A threonine sat in a loop of the target, just ahead of a closely spaced pair of cysteines and near a short helical stretch. The protein around it was a bacterial C4-type zinc ribbon domain-containing protein, and the binder was a nanobody. All structures and binding outcomes described here were computed, and none was measured.

Target sequence: MIQPQTELLVALNHLELMIHEATDEAPKLKAMGFKIDGLEQLQKAQADLEKQLEPAILKQYHRLRQRNGRPVVPVINGNCCGCYIKIPTAQASDAQKNQTLATCGNCGRFLYWPSE

Starting nanobody: QVQLVESGGGLVQAGGSLRLSCTASGRTSILNSMAWFRQAPGKERDRVSAINLNDGSTWYHDSVKGRFTISRDNAKNTVYLQMNSLKPEDTAVYYCAANVIGMIDTDDDYDYWGQGTQVTVSS

Computed backbone of the complex, before any changes:
């Protein structure tokens, strides 16, 4: 069971990548004569996801995006994949994993555990 | 929607002790750190101590090191500030604050605040 705010953050991060790709590619495709659809729908979905996030969480997400990207990262082999510092064992325990919103104590990025 | 409620303030003589409590309610699963701030009359609000709710690491302002101890009880969603060897200069309104960020080595903005509890240390 994954904390609902964590699920929203992962979805928002994927959606923003899709929007970036659509925006970055659109001038090239239009110059070649292709029509680009769906951007407005993606942007609406982004706005809807952001409304479901706690304001404090969304603020941190955007701060991380502006700083150096990758606001939501997995924990792999006990390490934060954003800054590569080991996550303390107490934070990674099964009793609290996936029931709380997790952040890295070193870099502030949001964390998730892929096998869960 | 997170609510923080402080308790344990009061009047105490210099050299005495008090223990402050802060209980979080509502959507507490998003909180990753908590802190105590204080504001004396006519002064700016200063951070006194902070704790990472996940790994238990702590931070203390130099003016309170060795005298104050921050601790947590995650099962009760409560953070404590044990204040020993109190001085008249510790007189202030003490505020509990909480953050969705676990970093405590920086003095970032805190997202949630309690109403405050008065601590008065008489000489």

Numbering runs sequentially along each chain, without an antibody scheme. Each round mutated the parent, the best design up to that point.

## Round 1: positions 30 and 100

The mutations were I to N at position 30 in CDR1 and V to L at position 100 in CDR3. The starting nanobody had no reliable docked position, so neither old residue had known partners. Predicted binding worsened. The variant also failed to settle on the target, leaving no contacts to explain the decline, and it was discarded.

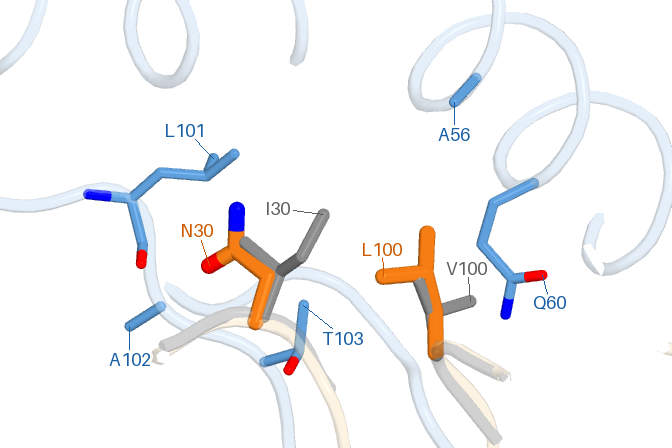
I to N at 30 and V to L at 100 near target A56, Q60 and T103, with the old binder laid onto the new pose (old side chains gray, new orange, target blue). Dashes in these pictures mark polar contacts in a single prediction; the description keeps to bonds found in a majority of the models.

## Round 2: positions 30, 32 and 102

This round combined I to R at position 30, N to L at position 32 and G to N at position 102, all still without assignable contacts. With these mutations, the modelled binder appeared to hold the target less tightly. Its placement stayed uncertain, and the parent was kept.

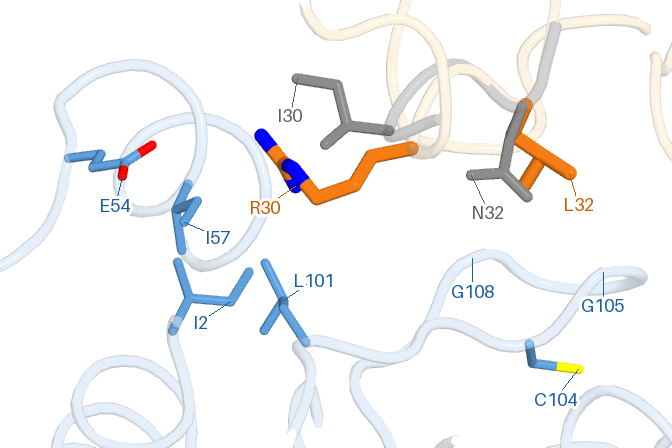
I to R at 30 and N to L at 32 near target E54, I57 and L101, with the old binder laid onto the new pose.

## Round 3: position 32

N to Y at position 32 put an aromatic ring in place of a small CDR1 amide whose partners were unknown. Against the parent, it lowered predicted affinity. No dependable pose emerged to show why, and the mutation was dropped.

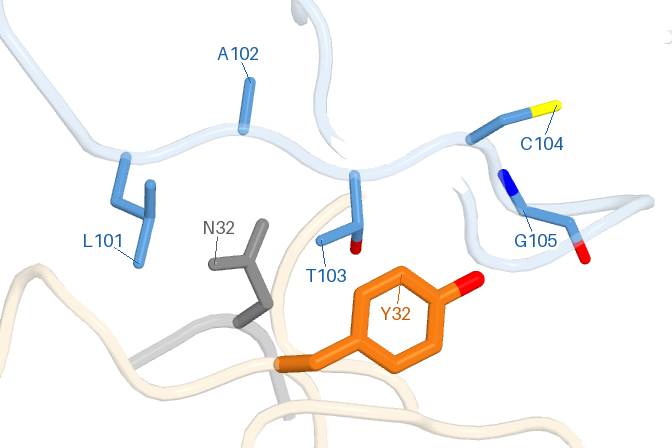
N to Y at 32, with target residues L101 to G105.

## Round 4: positions 33, 54 and 101

S to V at position 33, N to Q at position 54 and I to F at position 101 enlarged a residue in each CDR, none with established contacts. The computed interaction became weaker. The complex remained unresolved, no single mutation could be blamed, and none was kept.

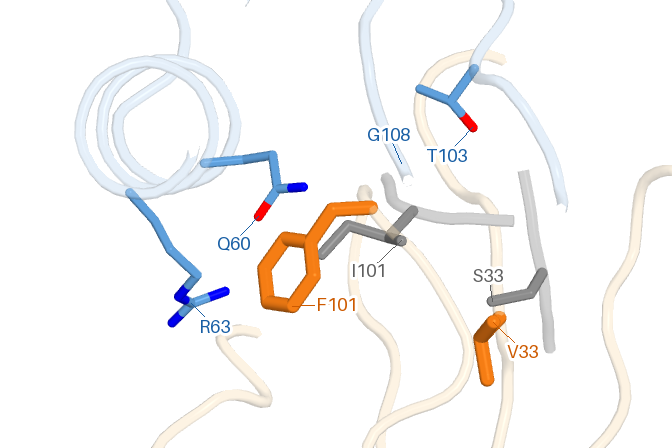
I to F at 101 and S to V at 33, with target Q60, R63, T103 and G108.

## Round 5: positions 27, 54 and 103

Next came R to Q at position 27, N to T at position 54 and M to H at position 103, again on the undocked parent. The predicted consequence was poorer binding. With no trustworthy interface to account for it, the starting design remained the parent.

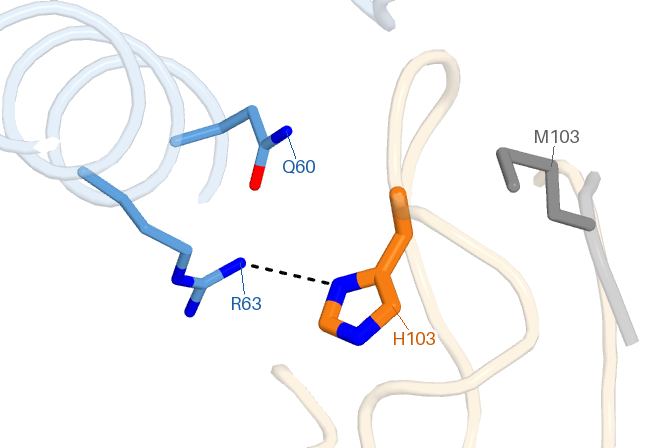
M to H at 103 near target Q60 and R63, with the old binder laid onto the new pose.

## Round 6: position 101

I to S at position 101 exchanged a branched CDR3 hydrocarbon, of unknown contacts, for a small polar side chain. With it, the binder was predicted to bind far more tightly, and the variant became the parent.

A credible pose now appeared. Binder S101 rested against the target's helical Q60, and its backbone hydrogen-bonded to the loop threonine, target T103. The smaller side chain probably let CDR3 approach closely enough to use its main chain.

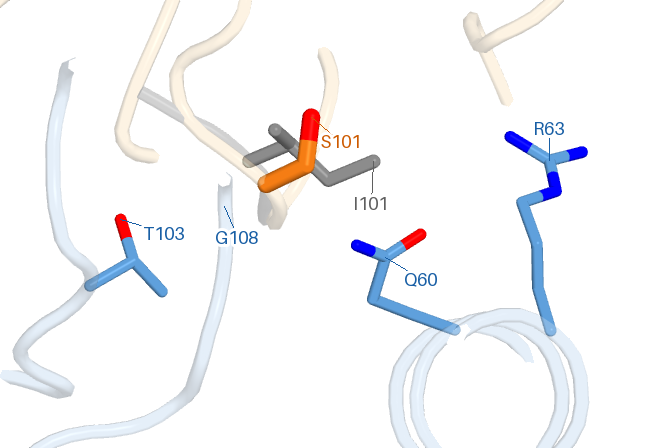
I to S at 101, with target Q60, R63, T103 and G108.

## Round 7: positions 102 and 112

G to A at position 102 accompanied Y to W at position 112, both in CDR3. The glycine had only grazed target T103, while the tyrosine lay against target A56. The pair raised predicted affinity and was carried forward.

Binder A102 packed against target T103 and hydrogen-bonded to it through the backbone, while W112 kept the A56 contact. Binder N32 gained a hydrogen bond to the threonine's backbone, binder V100 bonded to the same residue through its own backbone, and binder D108 met target R63. Binder S101 gave up its firm contacts, and D109 lost a salt bridge to R63. Alanine may have steadied the loop around the threonine, though its share could not be separated from the tryptophan's.

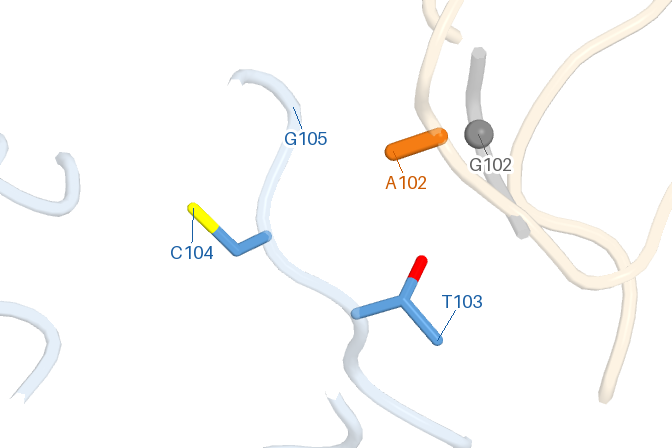
G to A at 102, with target T103, C104 and G105.

## Round 8: position 32

N to Y at position 32 returned on the new parent. Here the asparagine hydrogen-bonded to the backbone of target L101 and T103, and also packed against and bonded to the threonine itself. The mutation made the modelled interaction far weaker and was rejected.

The pose was no longer reliable. A ring presumably could neither fit the space nor replace an amide that both donates and accepts hydrogen bonds.

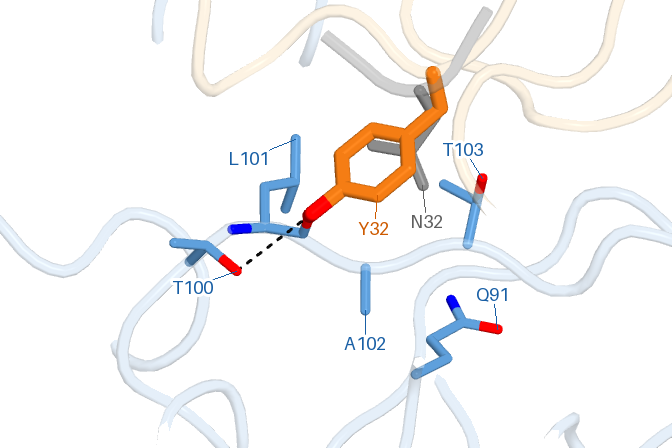
N to Y at 32, with target Q91 and T100 to T103.

## Round 9: position 102

A to Q at position 102 lengthened the residue that sat against target T103 and bonded to it through the main chain. Predicted binding worsened sharply, so alanine stayed.

The pose shifted. Binder Q102 bonded to the backbone of target N106 and C107, binder N54 engaged target G105, and binder N99 reached target R63. Meanwhile CDR1 lost packing against target E54 and I57, along with its N32 bond to target L101. The new contacts apparently could not repay the disturbance to CDR1.

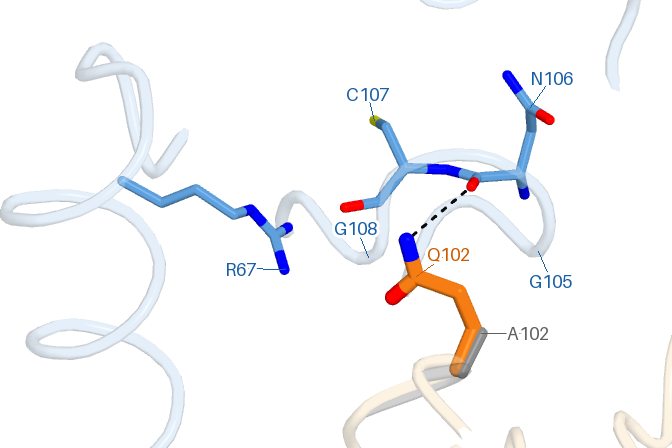
A to Q at 102 near target G105 to G108, with the old binder laid onto the new pose.

## Round 10: positions 54, 101 and 112

The mutations were N to G at position 54, S to M at position 101 and W to Y at position 112. The asparagine had touched target Q91, the serine had brushed target Q60, T103 and G108, and the tryptophan had covered target A56. With these changes, the computed binder appeared to bind much less tightly, and the parent stood.

Binder G54 had no stable partner, M101 leaned on target Q60, Y112 kept A56 and bonded to target E54, and M103 met target G105. However, binder R27, V100 and D108 lost their packing against target E54, Q60 and R63, respectively. Methionine may have crowded V100 away from the helix, but the mutations were not tested separately.

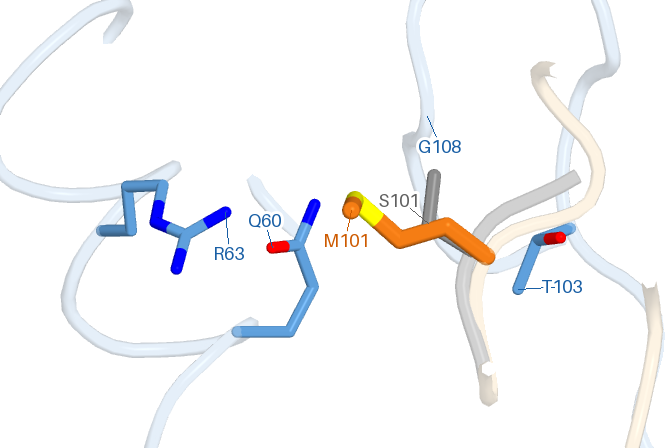
S to M at 101, with target Q60, R63, T103 and G108.

## Round 11: position 32

N to Q at position 32 added a methylene to the amide that gripped target L101 and T103. Against the parent, it greatly lowered predicted affinity and was set aside.

Glutamine preserved those hydrogen bonds and even touched target A102, but the backbone of binder V100 lost its bond to target T103. The extra length probably pushed the partners out of register, although the visible change was small for so large a penalty.

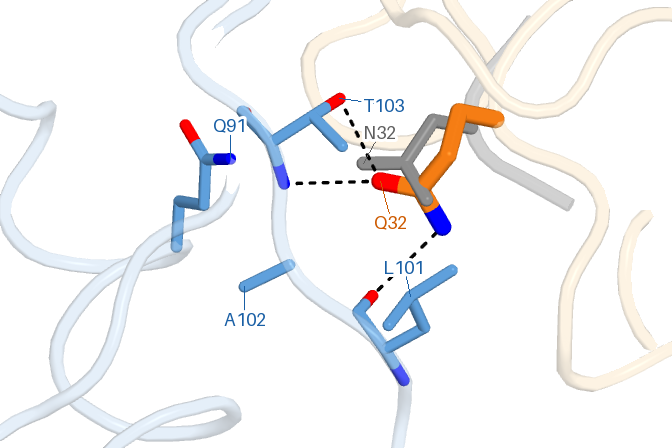
N to Q at 32, with target Q91, L101, A102 and T103.

## Round 12: positions 32 and 111

N to F at position 32 removed the amide bonded to target L101 and T103, while D to M at position 111 replaced a CDR3 residue lying against target A56. The predicted interaction was far weaker, and neither was retained.

No convincing pose survived. The earlier tyrosine result suggested that the ring at 32 could have been enough, leaving the effect of methionine unknown.

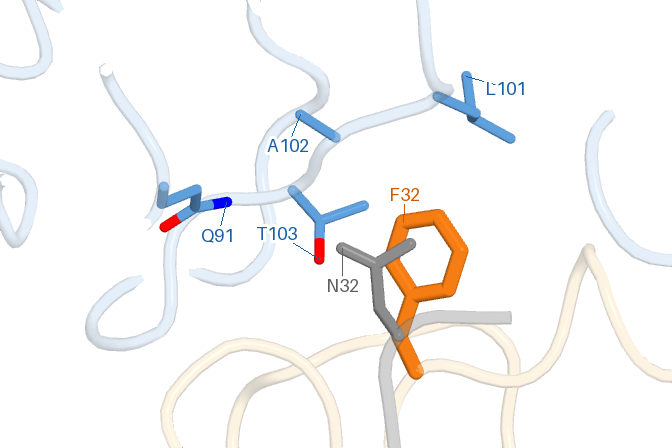
N to F at 32, with target Q91, L101, A102 and T103.

## Round 13: positions 29, 30 and 111

This round made S to R at position 29, I to V at position 30 and D to L at position 111. The serine had touched target T100 and paired backbone to backbone with target L101. The isoleucine had packed against target I57 and L101, and the aspartate against target A56. Modelled binding deteriorated severely, and the parent was unchanged.

The binder lost its defined placement. A bulky arginine, a shortened hydrophobic side chain or the lost charge could each have contributed.

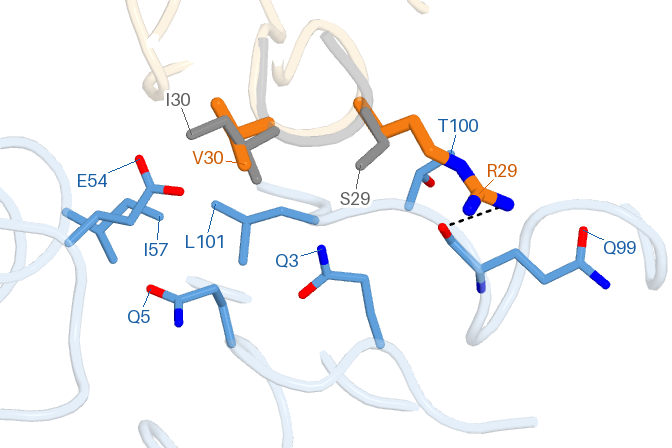
S to R at 29 and I to V at 30, with target E54, I57, T100 and L101.

## Round 14: positions 52, 101 and 102

N to D at position 52 in CDR2 joined S to L at position 101 and A to G at position 102. The asparagine had skimmed target G105, the serine had made only glancing contacts, and the alanine had packed against and bonded to target T103. With these mutations, the binder was expected to bind far less tightly, and all were discarded.

Docking became uncertain again. Renewed bulk at 101 was a plausible cause, given the isoleucine result, but the flexible glycine and the added charge could not be excluded.

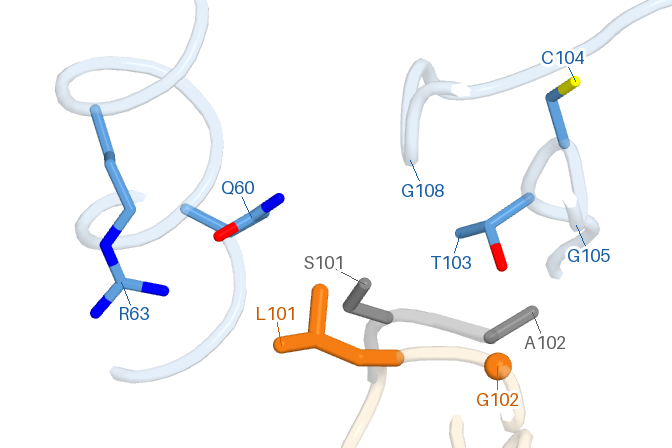
S to L at 101 and A to G at 102, with target Q60, R63, T103 and G108.

## Round 15: positions 27, 29 and 54

The mutations were R to K at position 27, S to N at position 29 and N to G at position 54. The arginine had formed a salt bridge with target E54, the serine had engaged target T100 and L101, and the asparagine had touched target Q91. Together they raised predicted affinity, giving a new parent.

Binder K27 kept the salt bridge, N29 kept the serine's contacts, and G54 nearly let go of target Q91. Binder N32 gained packing against target A102, while D108 drew back from target R63. These modest changes did not clearly explain the gain, but they suggested that glycine at 54 had not been the main problem in round 10.

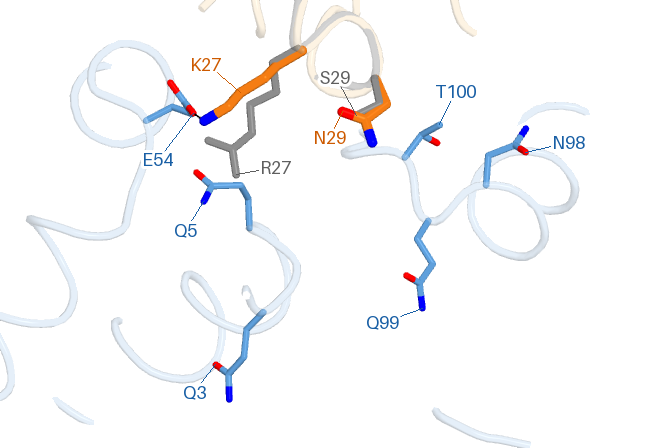
S to N at 29 and R to K at 27, with target E54, N98, Q99 and T100.

## Round 16: positions 100 and 108

V to H at position 100 was paired with D to Y at position 108. The valine had nestled against target A56 and Q60, with its backbone bonded to target T103, whereas the aspartate scarcely reached target R63. The computed interaction became far weaker, and the variant was rejected.

It had no dependable pose. Histidine was the likelier culprit, as a polar ring replacing a compact, closely packed residue, though tyrosine may have contributed.

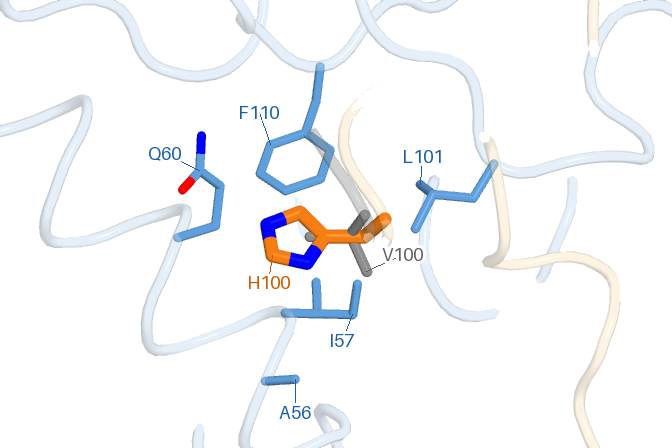
V to H at 100, with target A56, I57, Q60 and L101.

## Round 17: position 103

M to F at position 103 replaced a flexible CDR3 side chain that lay along target N106, C107 and G108. Predicted binding worsened, so methionine stayed.

Phenylalanine kept only the N106 contact, and a new hydrogen bond from binder N29 to target Q3 did not compensate. The rigid ring probably could not follow the turn as methionine had.

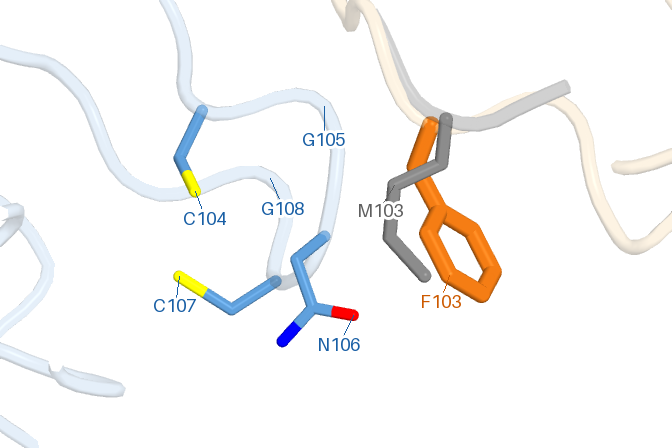
M to F at 103, with target residues C104 to G108.

## What the target favored

The best design came from round 15, with a confidently modelled interface and far better predicted binding than the start. It carried K27, N29, G54, S101, A102 and W112.

Final nanobody: QVQLVESGGGLVQAGGSLRLSCTASGKTNILNSMAWFRQAPGKERDRVSAINLGDGSTWYHDSVKGRFTISRDNAKNTVYLQMNSLKPEDTAVYYCAANVSAMIDTDDDYDWWGQGTQVTVSS

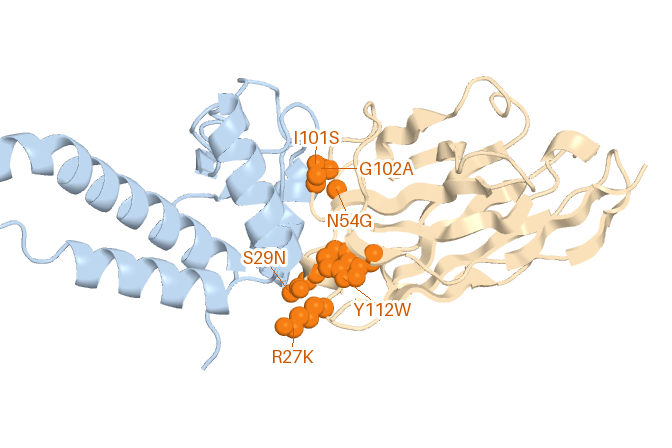
The final complex, with the target pale blue, the binder pale orange and side chains that differ from the start as orange spheres.

The predictions favored a close, hydrogen-bonded fit around target T103, supplied by the amide of binder N32 and the backbones of binder V100 and A102. Asparagine was preferred at 32, where even glutamine was costly. A small residue at 101 appeared to permit this fit while touching little itself.

Around that center, the favored design placed a positive charge at 27 against target E54, paired the backbone at 29 with target L101, and set hydrophobic I30 against target I57 and L101. Binder V100, D111 and W112 covered target A56, flexible M103 followed the turn from target N106 to G108, and D55 touched target P88. Most of these preferences were not tested singly.

The predictions argued against rings at 32 and 103, long side chains at 102, bulk at 101 and probably at 100, and new peripheral hydrogen bonds gained at the expense of the fit around the threonine.